User: The target is an RE1-silencing transcription factor from Cacopsylla melanoneura, possibly just one domain of it: MGFVAQNSQDIHTCVHCMSFASSNVNALIQHGKKCTSVYRPDPYKFKFACFACNHFSYHKGNIVSHTRKHLGDKPFKCHLCEYQSIQKVCLKIHLKNKHSLEMQEIRKKF

The starting binder is a nanobody, numbered sequentially along its chain: QVQLVESGGGLVQAGDSLRLACAASGITSSIINMGWFRQAPGKEREYIARIRVSGGSTYYADSVKGRYTISRDNAKNTAYLQMNSLKPEDTANYYCAAVANPYYGGGRVIRAYWGQGTQVTVSS

The predicted pose of the binder on its target:
């Protein structure tokens, strides 16, 4: 299995209008606020629509966090805790800093 | 990862009905929405209808609302566009589209896939 990473350059298409596409989180969120192909039973409570699913939010911060989950899967998972990252190097740093994975140096005391 | 093939276009008279089909193949379990666009000569492409795979909710453009019905056959991975009370201004090349996430387990891009189009001509 090769390295699989998702970066901010990937262009995602809005599932509702099937036309708007962007790699930018803020652009996707602003589109989700204005997309006319989204059914909003209550425009006040359904202010922000997720571009990728039927999730709605009144709060911008919540829709930002939700949208980032669609843009980034975190394929590099620690086998010792719940830490995950988008980049392999970040997992390596985490393993070293939090789990002391320089075990080879311990063996060298002999 | 997804291929789309339209069928059912042709020449009809004003007032007739026609049913388009869009058969999906490839990683069809990744499809989120299927929809139809059309492009008449000299005009920009128009988004006309969409159906969500999960739950079946629909969207229609005002230009076709009440005359067109989009539906989907889950077993055949096929979307249909039933077009009733056709008018000469409905003459266009009709394109099926799908938006899909082909990688369910990691590293994903939500992409649009397009068919080749099927011509609908409505004579007066």
């Amino acid at each position: 299995m090769g390295f699989v990473a998702q970066n901010s350059q990937d262009i995602h298409t809005c599932v509702h209008c099937m036309s708007f596409a962007s790699s930018n989180v803020n652009a996707l969120i602003q589109h989700g606020k204005k997309c006319t192909s989204v059914y909003r039973p209550d425009p006040y409570k359904f202010k922000f629509a997720c571009f990728a699913c039927n999730h709605f939010s009144y709060h911008k911060g919540n829709i930002v966090s939700h949208t980032r989950k669609h843009l980034g899967d975190k394929p590099f998972k620690c086998h010792l805790c719940e830490y995950q990252s988008i980049q392999k190097v970040c997992l390596k740093i985490h393993l070293k800093n939090k789990h002391s994975l320089e075990m080879q140096e311990i063996r060298k005391k002999f | 990862q997804v291929q789309l093939v339209e069928s059912g276009g042709g020449l009809v008279q004003a007032g007739d009905s026609l049913r388009l089909a869009c058969a999906a193949s490839g990683i069809t379990s990744s499809i989120i929405n299927m929809g139809w666009f059309r492009q008449a000569p000299g005009k920009e492409r128009e988004y006309i209808a969409r159906i969500r795979v999960s739950g079946g909710s629909t969207y229609y453009a005002d230009s076709v609302k009440g005359r067109y019905t989009i539906s989907r056959d889950n077993a055949k991975n096929t979307a249909y566009l039933q077009m009733n009370s056709l008018k000469p201004e409905d003459t266009a090349n009709y394109y099926c589209a799908a938006v899909a996430n082909p990688y369910y387990g990691g590293g994903r891009v939500i992409r649009a896939y397009w068919g080749q189009g099927t011509q609908v001509t409505v004579s007066s």

How does it sit on the target?

Expert: The structures and binding changes described here are all computed predictions, not measurements. The nanobody mainly grips a target loop running from Asp10 to Met18. In CDR1, Ile32 and Asn33 lie against the target's Val15, while framework residues Phe37 and Tyr47 meet Met18 and Cys17. CDR2 reaches the target's His16, Ser37 and Asn54. In CDR3, Val99 touches Val15 and Met18, and the backbone of Ile110 hydrogen-bonds to the target's His12 and Thr13.

User: Can you help me understand how the binder mutation Arg50Ile affects recognition of the target?

Expert: Predicted recognition suffers. Arg50, in CDR2, hydrogen-bonds to the target backbone at His16 and Ser37 and rests against His16 and Met18. Isoleucine's side chain cannot form such bonds, which may be why the mutant has no reliable pose. The start remains the working design.

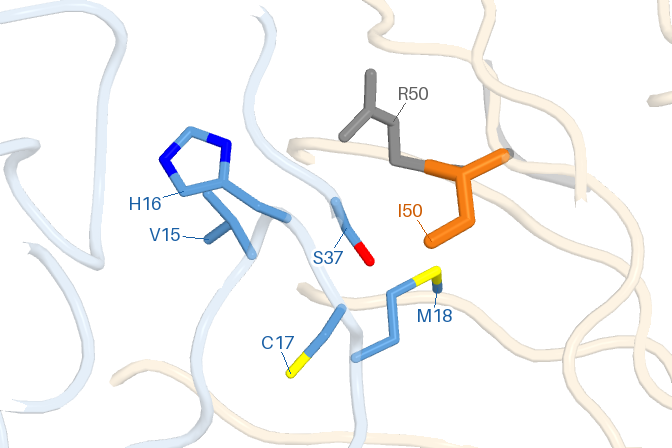
Arg50Ile overlaid on the earlier pose near target His16, Met18 and Ser37, with the old side chain gray, the new one orange and target residues blue. In every panel, a dashed line is a polar contact in that particular model; the description keeps to bonds found in a majority of the models.

User: Characterise the binding outcome of Arg52Leu.

Expert: Predicted binding improves, and this becomes the working design. Arg52, in CDR2, hydrogen-bonds to the target's His16 and Asn54. Leucine gives up those bonds but stays against Asn54 and adds contact with Val15, so a nonpolar neighbour for that valine seems worth more. In CDR3, Val99 replaces Ala112 against the target's Thr13, and Ile110 leaves Ala52.

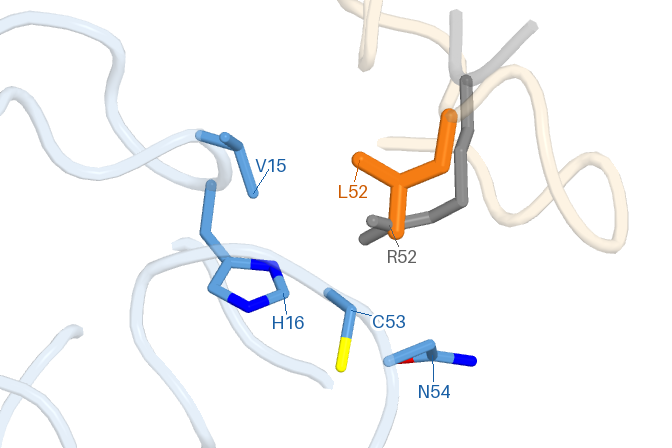
Arg52Leu beside target Val15, His16 and Asn54.

User: Is a mutant with both Asn33Ala and Asn101Thr worse at binding than the working design?

Expert: No, it is predicted to be better, and both mutations carry forward. Asn33, in CDR1, hydrogen-bonds to the backbone of target Val15 and touches Val15 and Met18. Alanine keeps only the Val15 contact, while the binder's Ala97 now reaches Met18. In CDR3, Asn101 grazes the target's His70, whereas threonine makes no lasting contact. This mutant alone cannot divide the credit.

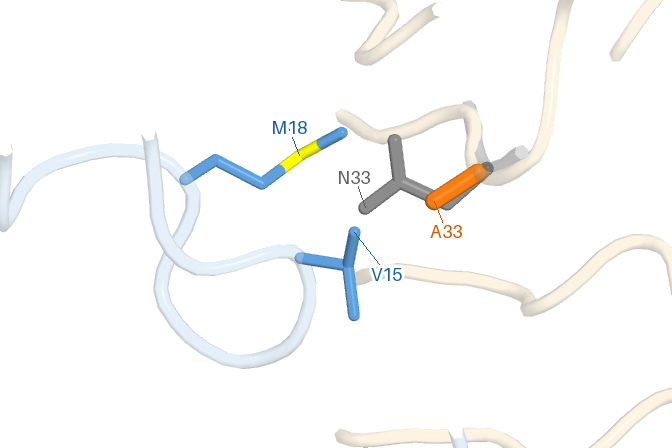
Asn33Ala near target Val15 and Met18, with the old binder overlaid on the new pose.

User: What does Arg50Tyr do to recognition?

Expert: Predicted recognition suffers badly, and no dependable pose emerges. Tyrosine can donate a hydrogen bond, but its rigid ring probably cannot reproduce arginine's reach to the target backbone at both His16 and Ser37. Arg50 stays.

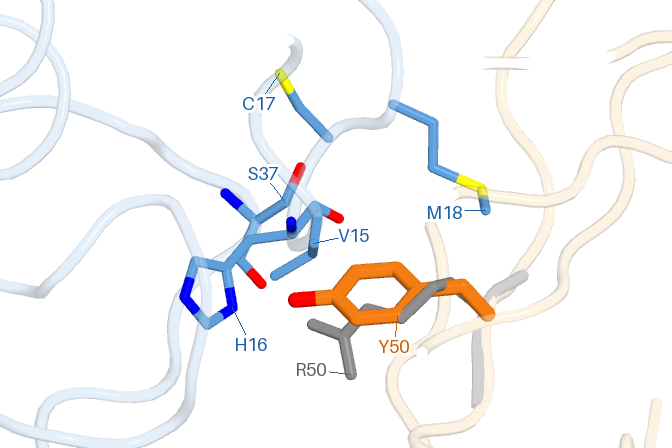
Arg50Tyr overlaid on the earlier pose near target His16, Met18 and Ser37.

User: How would you describe binding with Tyr103Asp?

Expert: It is essentially unchanged in the predictions. Neither residue at this CDR3 position holds a consistent contact with the target, which may explain why trading an aromatic ring for a negative charge matters so little. The working design keeps tyrosine.

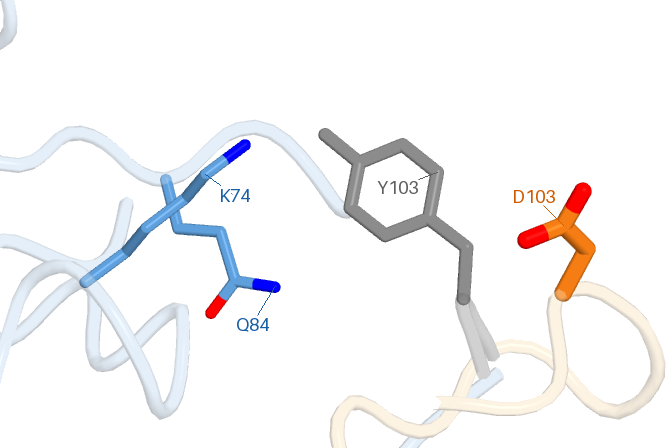
Tyr103Asp with target Lys74 and Gln84.

User: Does the reversal Ala33Asn bind worse than the working design?

Expert: Yes, it is predicted to be far worse. Asparagine recovers its hydrogen bond to the target's Val15 backbone and its contact with Met18, but the binder's Ala97 loses Met18. Since Thr101 is still present, this isolates position 33 and supports keeping alanine. A small side chain plausibly lets Met18 settle further into the binder, outweighing the hydrogen bond.

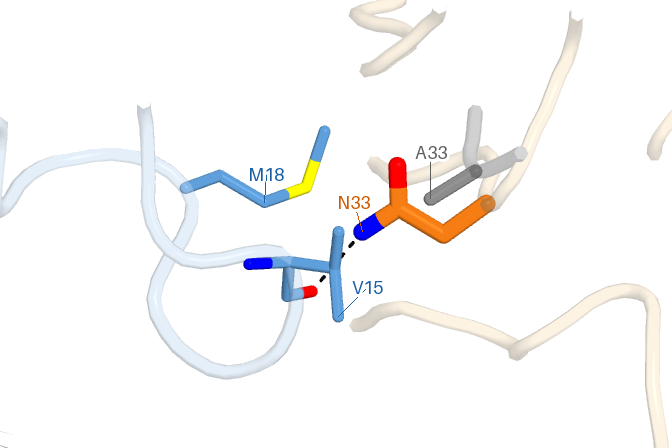
Ala33Asn beside target Val15 and Met18.

User: I wonder how Tyr59Ala affects recognition.

Expert: Modelled recognition falls sharply, so tyrosine stays. Its ring, in CDR2, lies against the target's Ser37, which alanine only brushes. Arg50 gains a hydrogen bond to the target's His16, but Tyr47 and Ala97 both lose contact with Met18. The ring may therefore steady the fit well beyond its own contact.

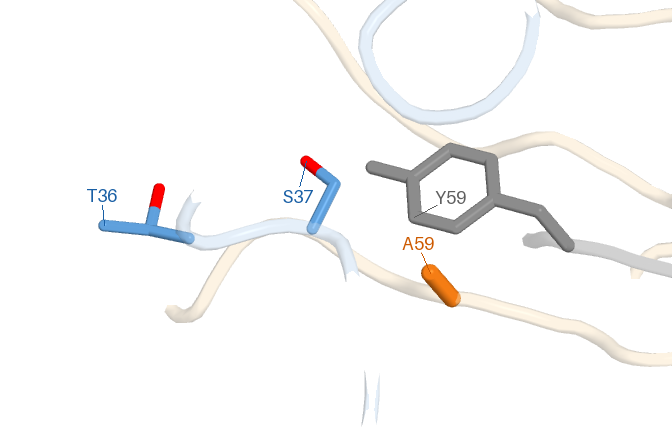
Tyr59Ala next to target Thr36 and Ser37.

User: Characterise binding after Leu52Ser.

Expert: Predicted binding is impaired, and leucine is retained. Leucine touches the target's Val15 and Asn54, while serine keeps no regular contact, and Ala97 again loses Met18. Serine is probably too short and polar to cover the valine, suggesting that leucine contributes more than simply removing the original arginine.

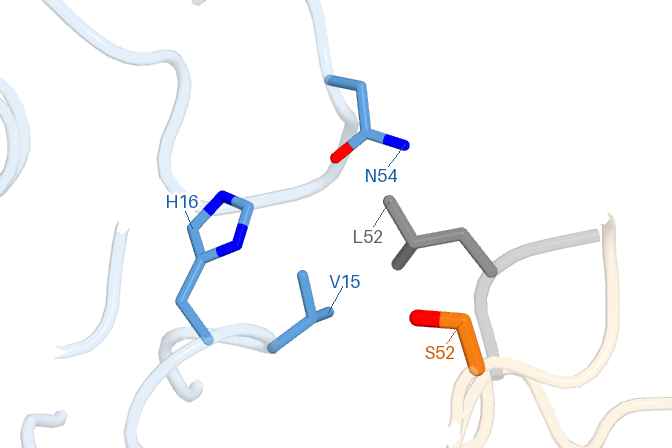
Leu52Ser near target Val15, His16 and Asn54.

User: Is Arg108Asn a weaker binder than the working design?

Expert: No, the predictions are comparable. Arg108, in CDR3, skims the target's His12 and His70. Asparagine skims those along with Leu71 and Gly72, but engages none firmly. The positive charge seems unimportant at this edge of the interface, and the mutation is not adopted.

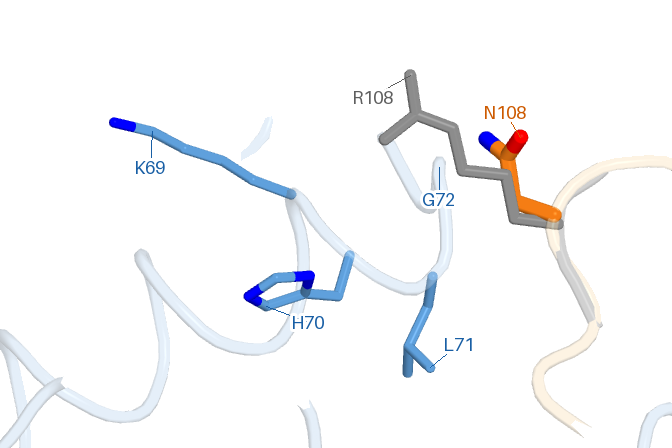
Arg108Asn alongside target Lys69, His70, Leu71 and Gly72.

User: Help me understand the effect of Val109Ile on recognition.

Expert: Predicted recognition looks essentially the same. Val109, in CDR3, sits against the target's Asp10 and His12. Isoleucine keeps Asp10 and loses His12, while neighbouring Arg108 settles against the target's Leu71. These shifts may offset each other, and valine remains.

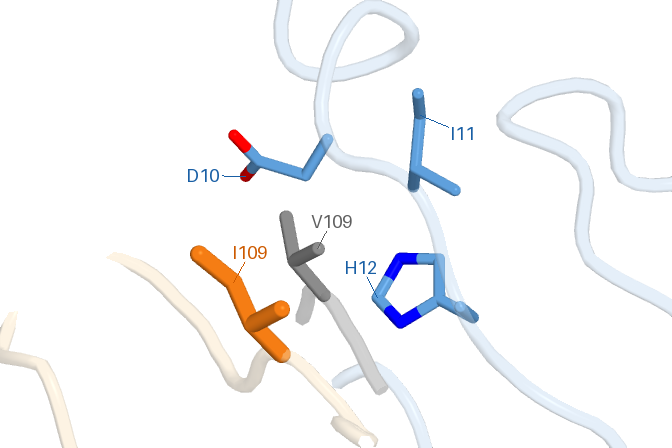
Val109Ile beside target Asp10, Ile11 and His12.

User: What is the binding outcome of Gly35Met?

Expert: Predicted binding is severely impaired, with no trustworthy pose. Gly35, at the end of CDR1, makes only glancing contact with the target's Met18. Its lack of a side chain probably leaves room for that residue, and a binder methionine would compete for the space. Glycine stays.

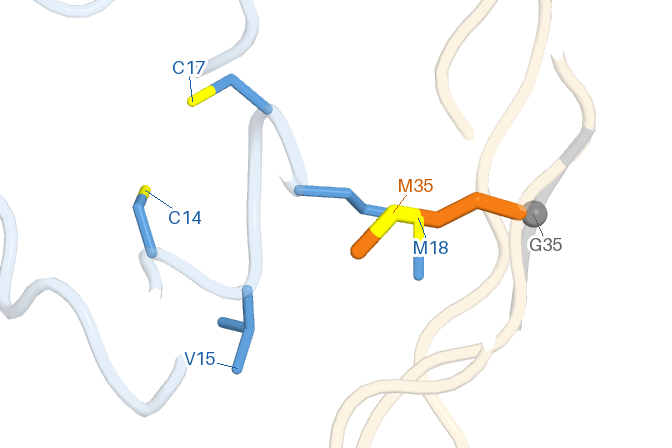
Gly35Met overlaid on the earlier pose near target Val15, Cys17 and Met18.

User: Is Leu52Glu worse at binding than the working design?

Expert: Yes, far worse by prediction, and its placement on the target is uncertain. Glutamate puts a negative charge where leucine meets the target's Val15 and Asn54. Shielding a charge from water beside a valine is likely costly, which fits leucine also outperforming arginine and serine. Leu52 is kept.

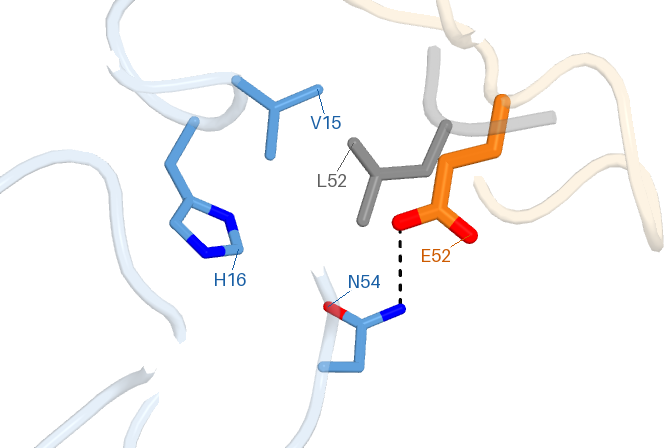
Leu52Glu near target Val15, His16 and Asn54.

User: How well is the target recognised with Arg50Gln?

Expert: Much less well in the predictions, which settle on no convincing pose. Glutamine can donate hydrogen bonds, but it is shorter than arginine and uncharged. Together with isoleucine and tyrosine, it suggests that bridging the target backbone at His16 and Ser37 takes arginine's length and charged tip. Arg50 remains.

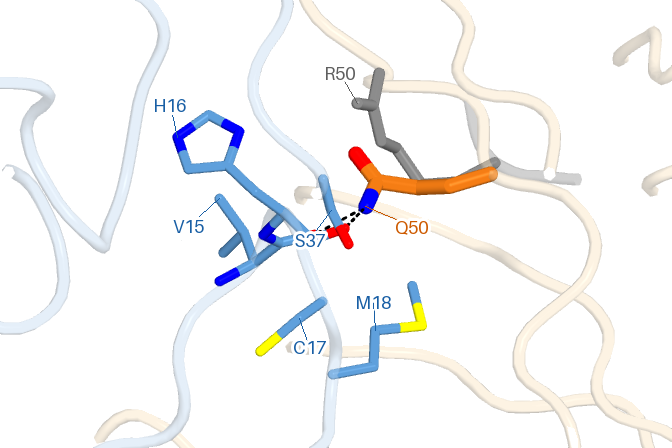
Arg50Gln near target His16, Met18 and Ser37.

User: Characterise the outcome of Pro102Leu.

Expert: Predicted binding improves, making this the new working design. Neither proline nor leucine at this CDR3 position has a persistent target contact, but nearby Tyr104 gains a hydrogen bond to the target's Asp10. Proline restricts the backbone, so replacing it may let the loop position that tyrosine better.

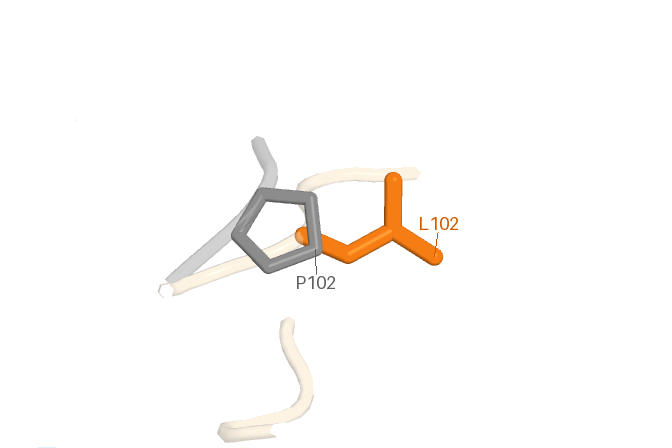
Pro102Leu with the old binder overlaid on the new pose and no target residue close enough to draw.

User: Does Gly105His bind worse than this working design?

Expert: No, they are predicted to be comparable. Neither glycine nor histidine at this CDR3 position engages the target consistently. The loop appears to have room for a larger side chain without profiting from it, so glycine is kept.

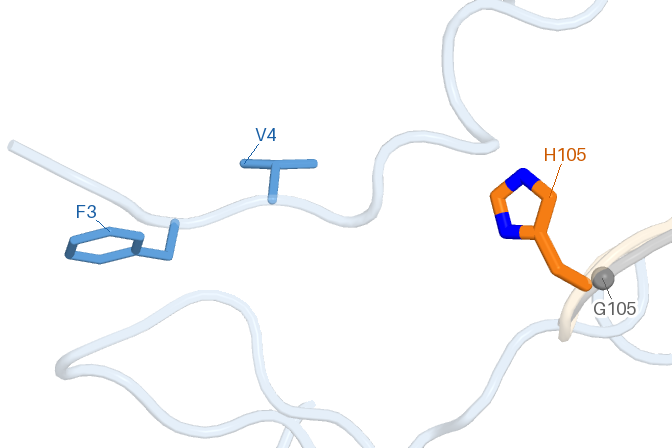
Gly105His near target Phe3 and Val4.

User: I wonder what Thr101Asp does to recognition.

Expert: Predicted recognition suffers, and threonine stays. Neither residue holds onto the target directly. Elsewhere, Leu52 loses the target's Asn54, while Arg108, Ile110 and Ala112 gain contacts with the target's His70, Ala52 and Thr13, respectively. The new charge may shift CDR3, but the contacts do not clearly explain the decline.

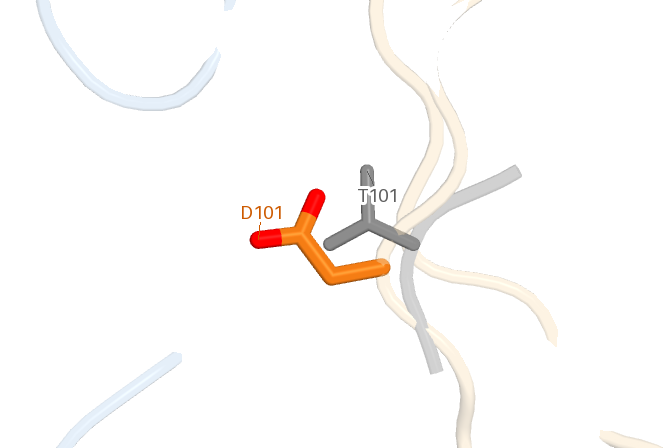
Thr101Asp, with no target residue close enough to draw.

User: Describe the binding outcome of Ala33Asn now that Leu102 is present.

Expert: Predicted binding is impaired again, though less steeply. Ala33 now only grazes the target's Val15 and Met18. Asparagine touches both more fully and hydrogen-bonds to the Val15 backbone, yet Ala97 once more loses Met18. Alanine stays, and its value seems to lie in the space it leaves.

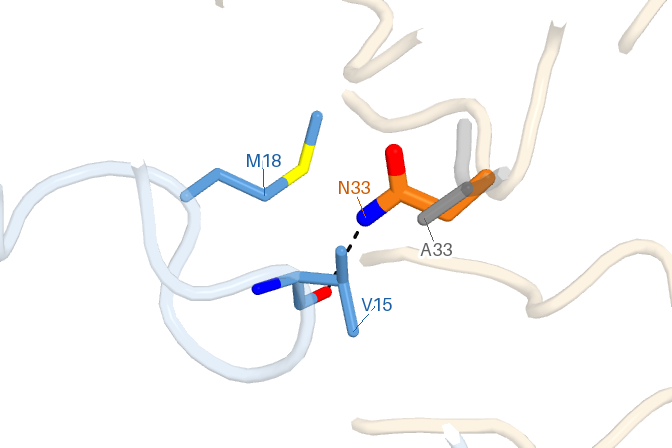
Ala33Asn in the Leu102 design, beside target Val15 and Met18.

User: Is Gly105Leu worse at binding than the working design?

Expert: No, the two are predicted to bind about equally. Leucine reaches the target's Phe3, where glycine has no stable contact. That nonpolar pairing may be too peripheral to matter, so the mutation is not carried forward.

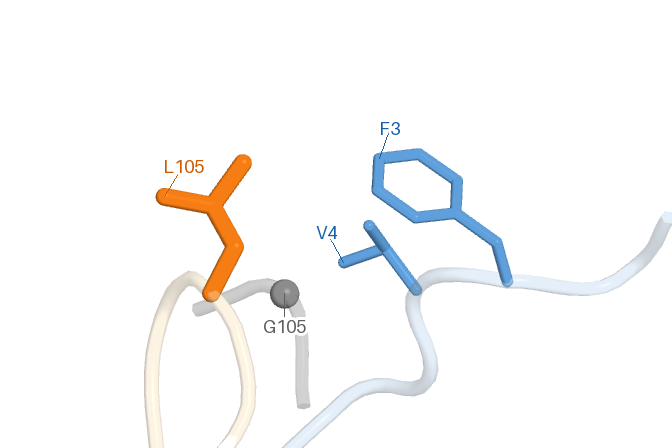
Gly105Leu near target Phe3 and Val4.

User: Which design comes out best overall?

Expert: The one carrying Asn33Ala, Arg52Leu, Asn101Thr and Pro102Leu. It is predicted to bind far better than the start, with a confidently modelled interface.

Its sequence is: QVQLVESGGGLVQAGDSLRLACAASGITSSIIAMGWFRQAPGKEREYIARILVSGGSTYYADSVKGRYTISRDNAKNTAYLQMNSLKPEDTANYYCAAVATLYYGGGRVIRAYWGQGTQVTVSS

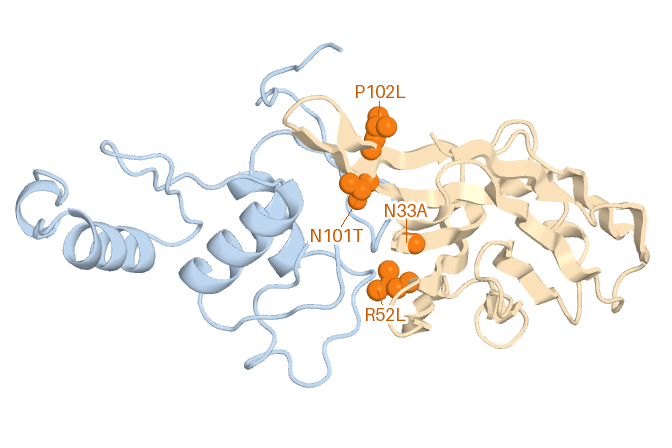
The whole final complex, with the target pale blue, the binder pale orange and side chains that differ from the start as orange spheres.

User: What does this target want from a binder?

Expert: The predictions favor a largely nonpolar cradle for the target's Val15 and Met18, with hydrogen bonds to the nearby backbone. The binder's Ile32, Leu52 and Val99 surround Val15, while Phe37, Tyr47, Ala97 and Val99 meet Met18. Of these positions only 52 is varied, and it prefers leucine to the charged or small polar alternatives. Alanine at 33 and glycine at 35 appear to leave the room Met18 needs.

In CDR2, the predictions favor arginine at 50, bonding to the target backbone at His16 and Ser37, and tyrosine at 59 against Ser37. In CDR3, Ile110 bonds through its backbone to the target's His12 and Thr13. Leucine is preferred to proline at 102, possibly because it lets Tyr104 bond to the target's Asp10. Binder positions 103, 105, 108 and 109 tolerate the substitutions tried without a clear gain.

The changes to avoid, by these predictions, are replacing Arg50, trimming Tyr59, adding bulk at 33 or 35, putting a charged or small polar residue at 52, and placing aspartate at 101.